# Fitting a nanobody to a Streptomyces DUF1036 protein

The site on this DUF1036 domain-containing protein from Streptomyces mixes nonpolar side chains with polar groups and the exposed backbone of loops. A nanobody must cover the greasy surfaces without leaving buried polar atoms short of hydrogen bonds. All structures and outcomes here are computed, and none was measured in an experiment.

Target sequence: MLQYLNSCPFMVSVAIMRHTPNCPDGGDWTKEGWWNIPPGGSAIAYDGDLGAVYPWWCDYVMGGGVVWPGSGIYRYLTLRRFRWCEWTSSSDAFQANMYLFNVDGAADQTWNIVP

Starting nanobody: QVQLQESGGGLVQAGGSLRLSCAASERLDNNYIVGWFRQGPGKEREFAAAIVFVIDHAYYADSVKGRFTISRDNDKNTVYLQMNSLKPDDTAVYYCAAVELLFIDLPTEEDDYDYWGQGTQVTVSS

The two are predicted to dock like this:
Amino acid sequence: MLQYLNSCPFMVSVAIMRHTPNCPDGGDWTKEGWWNIPPGGSAIAYDGDLGAVYPWWCDYVMGGGVVWPGSGIYRYLTLRRFRWCEWTSSSDAFQANMYLFNVDGAADQTWNIVP
Amino acid sequence: QVQLQESGGGLVQAGGSLRLSCAASERLDNNYIVGWFRQGPGKEREFAAAIVFVIDHAYYADSVKGRFTISRDNDKNTVYLQMNSLKPDDTAVYYCAAVELLFIDLPTEEDDYDYWGQGTQVTVSS
């Protein structure tokens, strides 16, 4: 499972991008948001074996007036709730610099979001 | 407590331009969203535009997209609405509103916003 812990004193919001070959609206990835995590809380963004999906995942984290650093993986997201193929956009979309990470064959990954 | 004051309204000919200003009583930090709403004669108040400070991203209602531009000046605690190619249907009282972005969908409803200005009248003559 892909889990996020919020160690910030403020709410954080998480979007993810997961490998999904032949996504109906184009591309091979699905991006989805938002998991809104209260201070000291946690969320499970994907409840399955991560290594069985794909080695590489992306996320995007914002809260408290800041955006966590990305890896140069640019995708359009929306502040609405969404589940889109990787190249899908809308009139209210913004360009997000997503963070790329490797699960290294692990079934589980936990991220601790800190200030 | 945040207080908002609009200015820049007035009478303008169709096809003309106006720039509205929204001054905040204190500097708004990056977790704020500032929006503009408008209420035409006999109509309900409707969303026009908003700017999300943390990502510096503007969002527009379809009716104003391409004609209106929202921006901000951090040094002056001011948000601007540049209105170009004005039409008689743009005649309304324009309201500035603000809310903290906590964790939810992009706020496009008046009930989503916590702080409001008094409004400024824009009249577009044919």

Numbering runs sequentially along each chain and follows no antibody scheme. Every replacement is in the nanobody. Each variant is built from, and compared with, the working design, which is the best one so far.

## L106N

Problem: L106 in CDR3 rests against target L79. What happens with asparagine, similar in size but polar?

Solution: The variant ranks lower and is dropped. It has no reliable modelled pose, but an amide is probably a poor partner for the target's leucine.

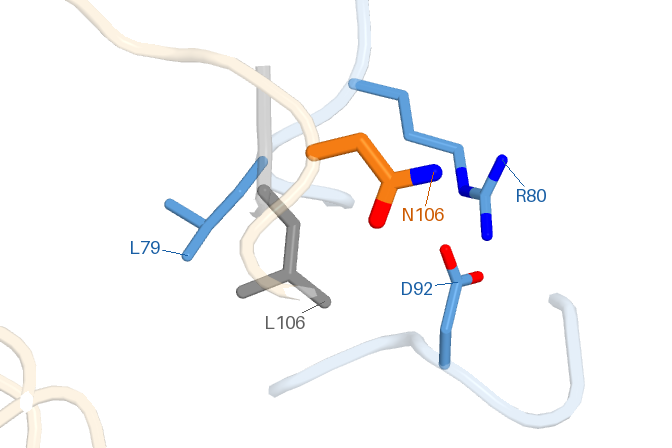
L106N near target L79, R80 and D92, with the old side chain gray, the new one orange and target residues blue. Only one of the repeated predictions is pictured each time, with dashes for its possible hydrogen bonds; a bond that most other predictions lack is treated as absent in the text.

## V54I and L106F

Problem: V54 in CDR2 touches target G65 and V66, while L106 meets target L79. How do larger nonpolar side chains fare?

Solution: This is a poorer predicted binder, so the starting design stays. Its pose is uncertain. Crowding is possible, though neither replacement can be singled out.

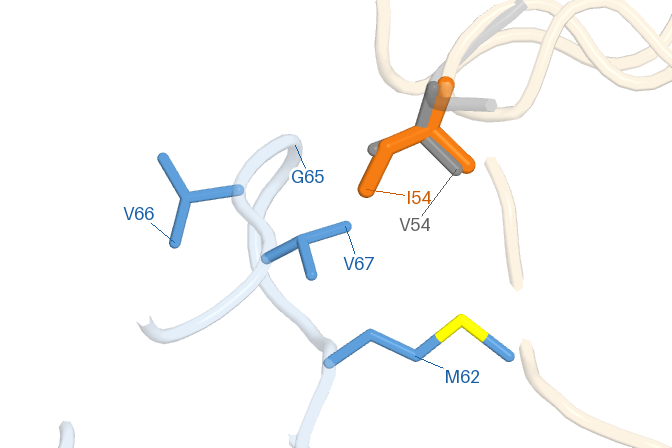
V54I beside target M62, G65, V66 and V67.

## F103W and I104P

Problem: In CDR3, F103 lies against target M11 and N36, and its backbone hydrogen-bonds to N36. I104 only grazes target N36 and L79. What do tryptophan and proline do here?

Solution: The variant ranks far higher and becomes the working design. W103 touches M11 without the N36 bond, P104 settles against target S13, W34 and L79, and binder D105 gains a backbone-to-backbone hydrogen bond with L79. Proline restricts the backbone and may hold the loop in a fitting shape, but the credit belongs to the pair.

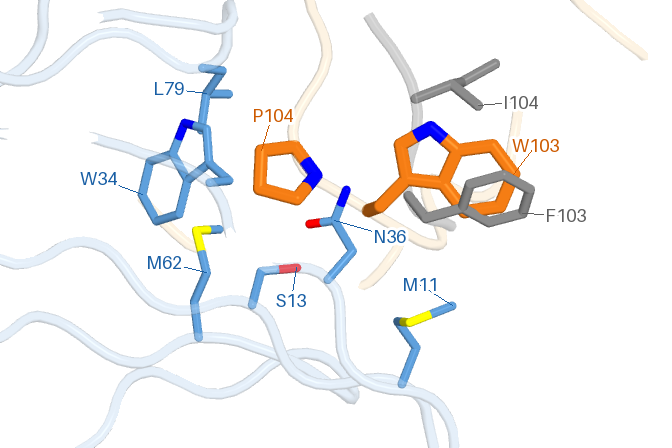
F103W and I104P near target M11, S13, W34, N36 and L79, with the old binder laid onto the new pose.

## I55V and H57Y

Problem: In CDR2, I55 contacts target L79 and F94. H57 also touches F94 and hydrogen-bonds to the backbone of target D92. What follows from shrinking the first and enlarging the second?

Solution: The pair is predicted to be very damaging and is discarded. V55 keeps F94 but loses L79. Y57 bonds to the backbone of target S91 and D92 and touches D92, A93 and F94. The lost nonpolar contact may outweigh these additions, or tyrosine may fit awkwardly.

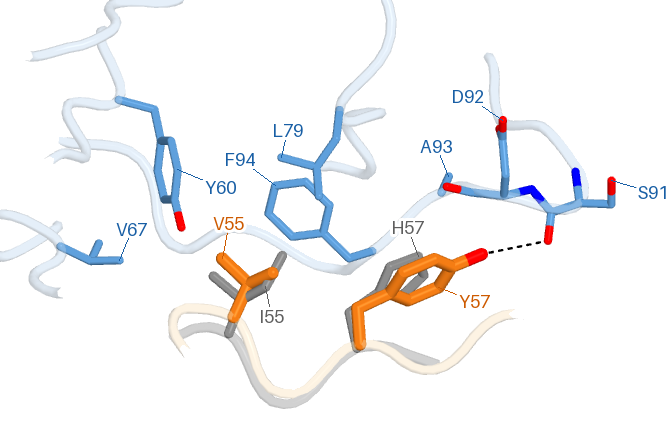
I55V and H57Y among target L79, S91, D92, A93 and F94.

## H57K and L106H

Problem: H57 meets target F94 and the D92 backbone, and L106 now lies against target L79, R80 and D92. How do lysine and histidine compare?

Solution: They rank far lower and are not kept. No dependable pose emerges. Losing a ring beside F94, or a nonpolar side chain beside L79, could be responsible.

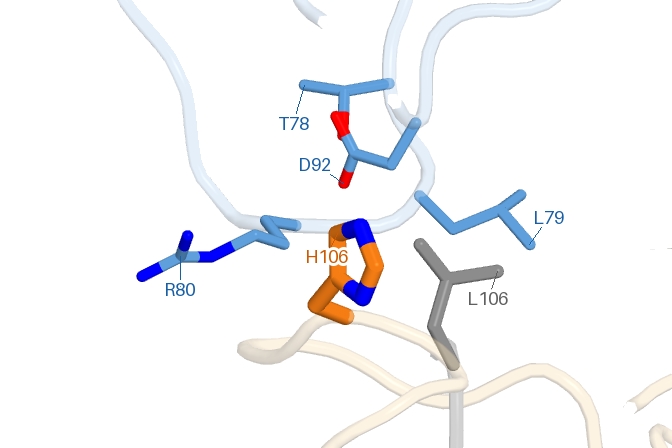
L106H near target T78, L79, R80 and D92.

## L102W

Problem: L102 in CDR3 only brushes target M11. What is the effect of a broad indole ring?

Solution: The result is a much poorer predicted binder, and leucine stays. The variant cannot be placed reliably on the target. Tryptophan's bulk may disturb the loop, but contacts do not establish this.

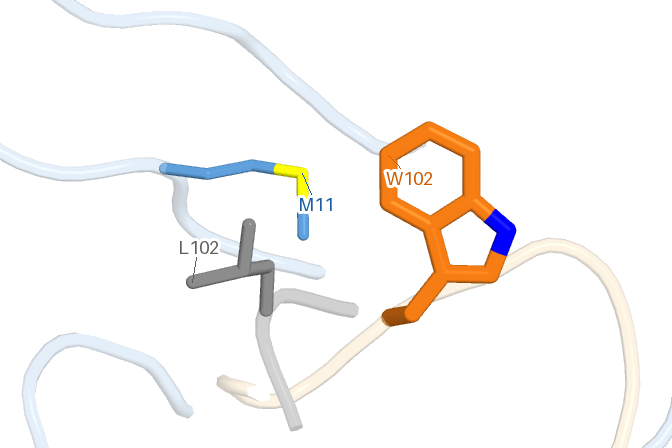
L102W beside target M11.

## N31T

Problem: N31 in CDR1 touches target G64 and hydrogen-bonds to the backbone of G65. How does threonine fare?

Solution: It ranks higher and joins the working design. T31 keeps the G64 contact but lacks the hydrogen bond, so contacts do not explain the gain. A compact, branched side chain may sit more easily against this glycine loop.

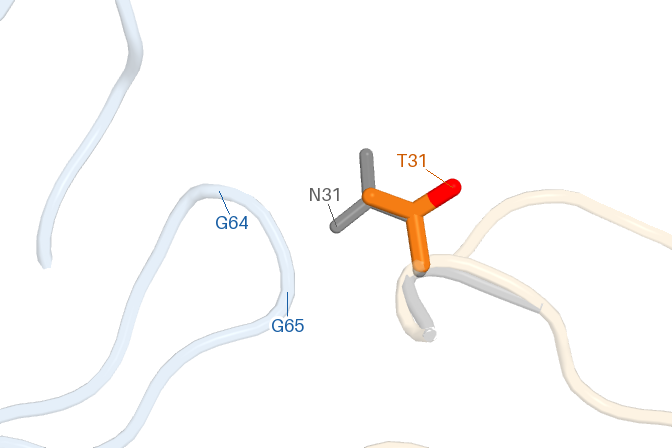
N31T beside target G64 and G65.

## L102W and D105Y

Problem: L102 still skims target M11, and D105 bonds to target L79 through the backbone. What if both become aromatic?

Solution: The variant ranks far lower and is set aside. Both contacts persist, but binder P104 loses target L79 and framework K65 loses its hydrogen bond to target S91. Binder H57 shifts its bond from the backbone of target D92 to A93, and binder Y59 gains L79 and D92. L102W is a suspect, given its earlier result, while the effect of D105Y alone is unknown.

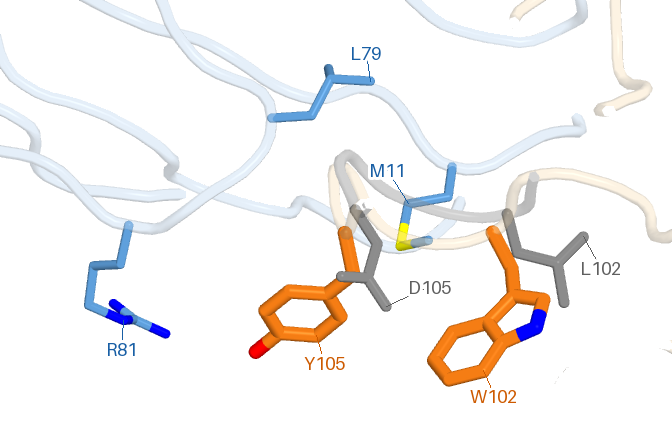
L102W and D105Y near target M11, L79 and R81.

## I55A and L102P

Problem: I55 spans target L79 and F94, while L102 lies at the edge of target M11. What do alanine and proline bring?

Solution: Together they are predicted to be highly damaging, and neither is retained. With no trustworthy pose, the cause is open: alanine may leave a nonpolar gap, and proline may bend CDR3 unfavorably.

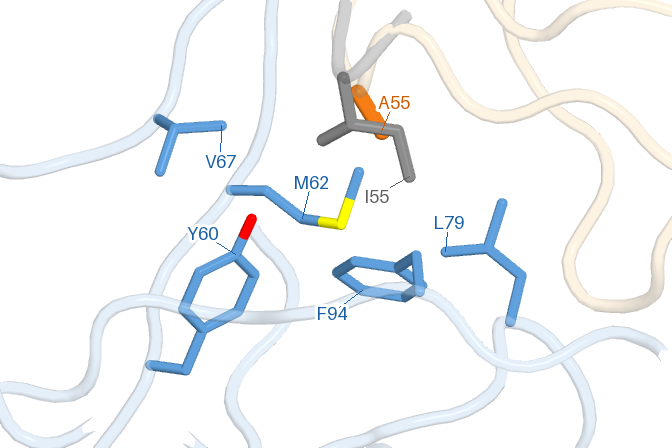
I55A near target Y60, M62, V67, L79 and F94, with the variant laid onto the earlier design's pose.

## E110D

Problem: E110 in CDR3 has no consistent contact with the target. Does shortening it by one carbon matter?

Solution: The replacement is predicted to be tolerated, ranking about the same, and E110 stays. D110 also makes no lasting contact, and keeping the charge probably leaves little changed.

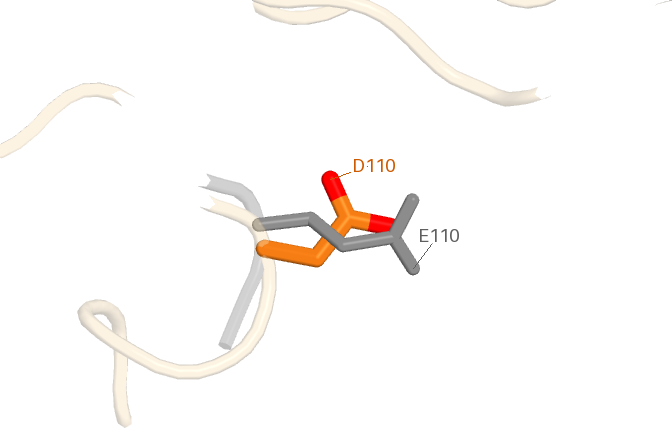
E110D, with no target residue close enough to draw.

## V54I and Y59E

Problem: V54 sits against target G65 and V66, while Y59 in CDR2 has no steady target partner. How do isoleucine and glutamate perform?

Solution: They make a far poorer predicted binder and are dropped. I54 adds target M62 and V67, and E59 touches target D92. Binder K65 loses its S91 bond, and L106 loses target L79. Repulsion between E59 and D92 is plausible, although crowding by I54 could also contribute.

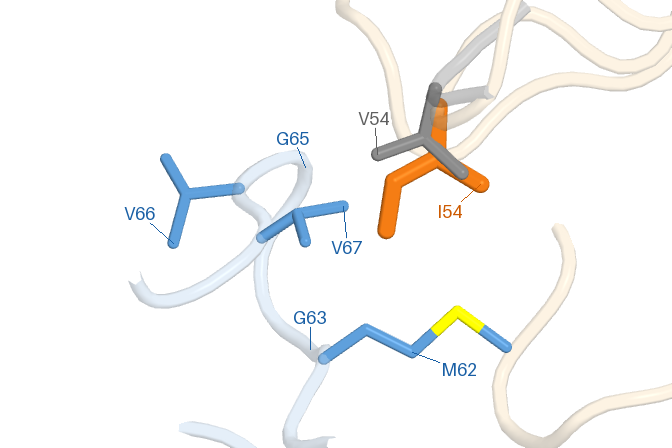
V54I among target M62, G63, G65, V66 and V67.

## V99L and E109D

Problem: Neither V99 nor E109, both in CDR3, contacts the target consistently. What comes of lengthening one and shortening the other?

Solution: The pair is predicted to be advantageous and enters the working design. Neither new residue engages the target steadily. Binder H57 moves its bond from the backbone of target D92 to A93, and binder Y59 gains target L79 and D92. K65 lets go of target S91, and L106 of target L79. An indirect effect on loop shape is possible, but similar shifts accompany L102W with D105Y, so they do not by themselves explain the gain.

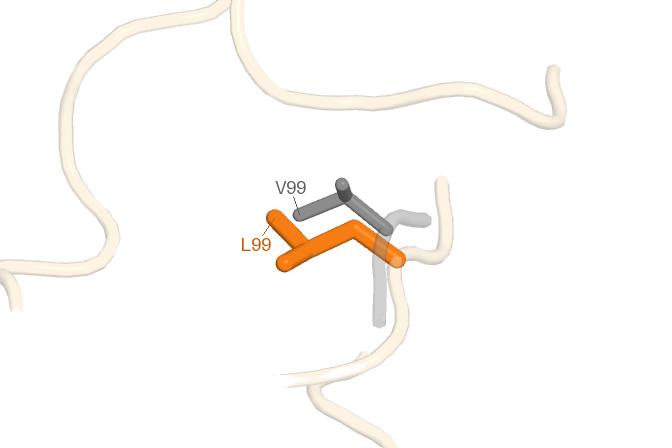
V99L, with no target residue near enough to show.

## W103Q and P104E

Problem: W103 now touches target M11 and N36, and P104 nestles among target S13, W34, M62 and L79. What happens with glutamine and glutamate?

Solution: The variant ranks far lower and is rejected. Its pose is unresolved. Flexible polar side chains probably cover this largely nonpolar patch poorly, and burying a charge would be costly.

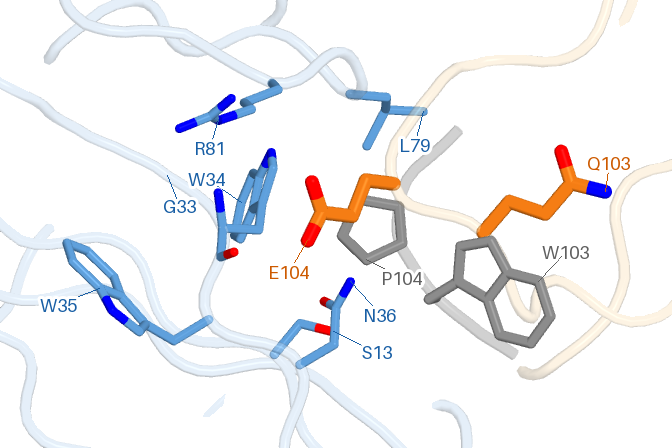
W103Q and P104E near target S13, W34, N36 and L79, with the variant laid onto the earlier design's pose.

## L106G

Problem: L106 now leans on target R80 and D92. What does removing its side chain do?

Solution: Glycine is predicted to be strongly damaging, so leucine remains. G106 makes only glancing contact with target L79 and R80. Lost packing and a more flexible loop are likely reasons.

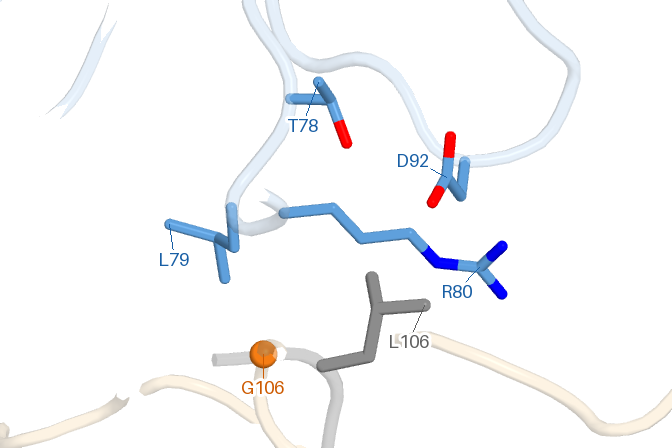
L106G beside target T78, L79, R80 and D92.

## T31V and L106F

Problem: T31 touches target G64, and L106 meets target R80 and D92. How do valine and phenylalanine compare?

Solution: The variant is a poorer predicted binder, leaving the working design unchanged. Both residues keep the same partners, so contacts offer no explanation. Threonine's hydroxyl or leucine's shape may matter.

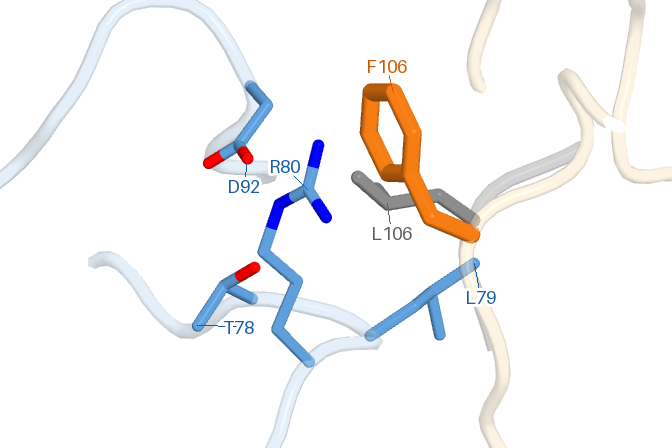
L106F near target T78, L79, R80 and D92.

## The resulting design

The best design carries N31T, V99L, F103W, I104P and E109D. It ranks far higher than the start, and its interface is predicted with confidence.

Final sequence: QVQLQESGGGLVQAGGSLRLSCAASERLDNTYIVGWFRQGPGKEREFAAAIVFVIDHAYYADSVKGRFTISRDNDKNTVYLQMNSLKPDDTAVYYCAALELLWPDLPTDEDDYDYWGQGTQVTVSS

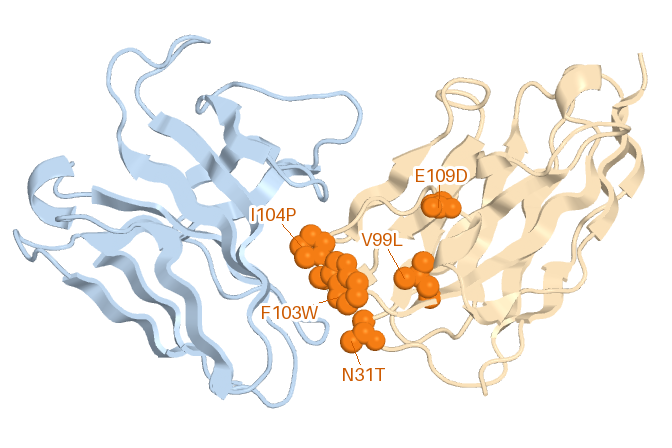
The final complex, with the target pale blue, the binder pale orange and side chains that differ from the start as orange spheres.

## What this target wants

The predictions favor nonpolar cover around target L79. In CDR3, the large gain comes with W103 and P104 together: a broad ring on target M11 and N36, and a compact, rigid one against S13, W34, M62 and L79. Binder D105 adds a backbone bond to L79. Leucine is preferred at binder position 106, where asparagine and glycine rank lower alone, as do pairs containing histidine or phenylalanine.

In CDR2, binder V52, I55 and Y59 also surround L79. I55 and H57 meet target F94, and H57 bonds to the neighboring backbone. Modest side chains at binder N30, T31 and V54 appear to suit the target's G64 to V66 loop, while binder L99 and D109 are favored as a pair without steady target contact.

The predictions argue against tryptophan at binder position 102. Less certainly, because the replacements come in pairs, they disfavor shrinking I55, enlarging V54, making 103 and 104 polar, or placing an acid beside target D92. Extra contacts alone do not make a better predicted binder.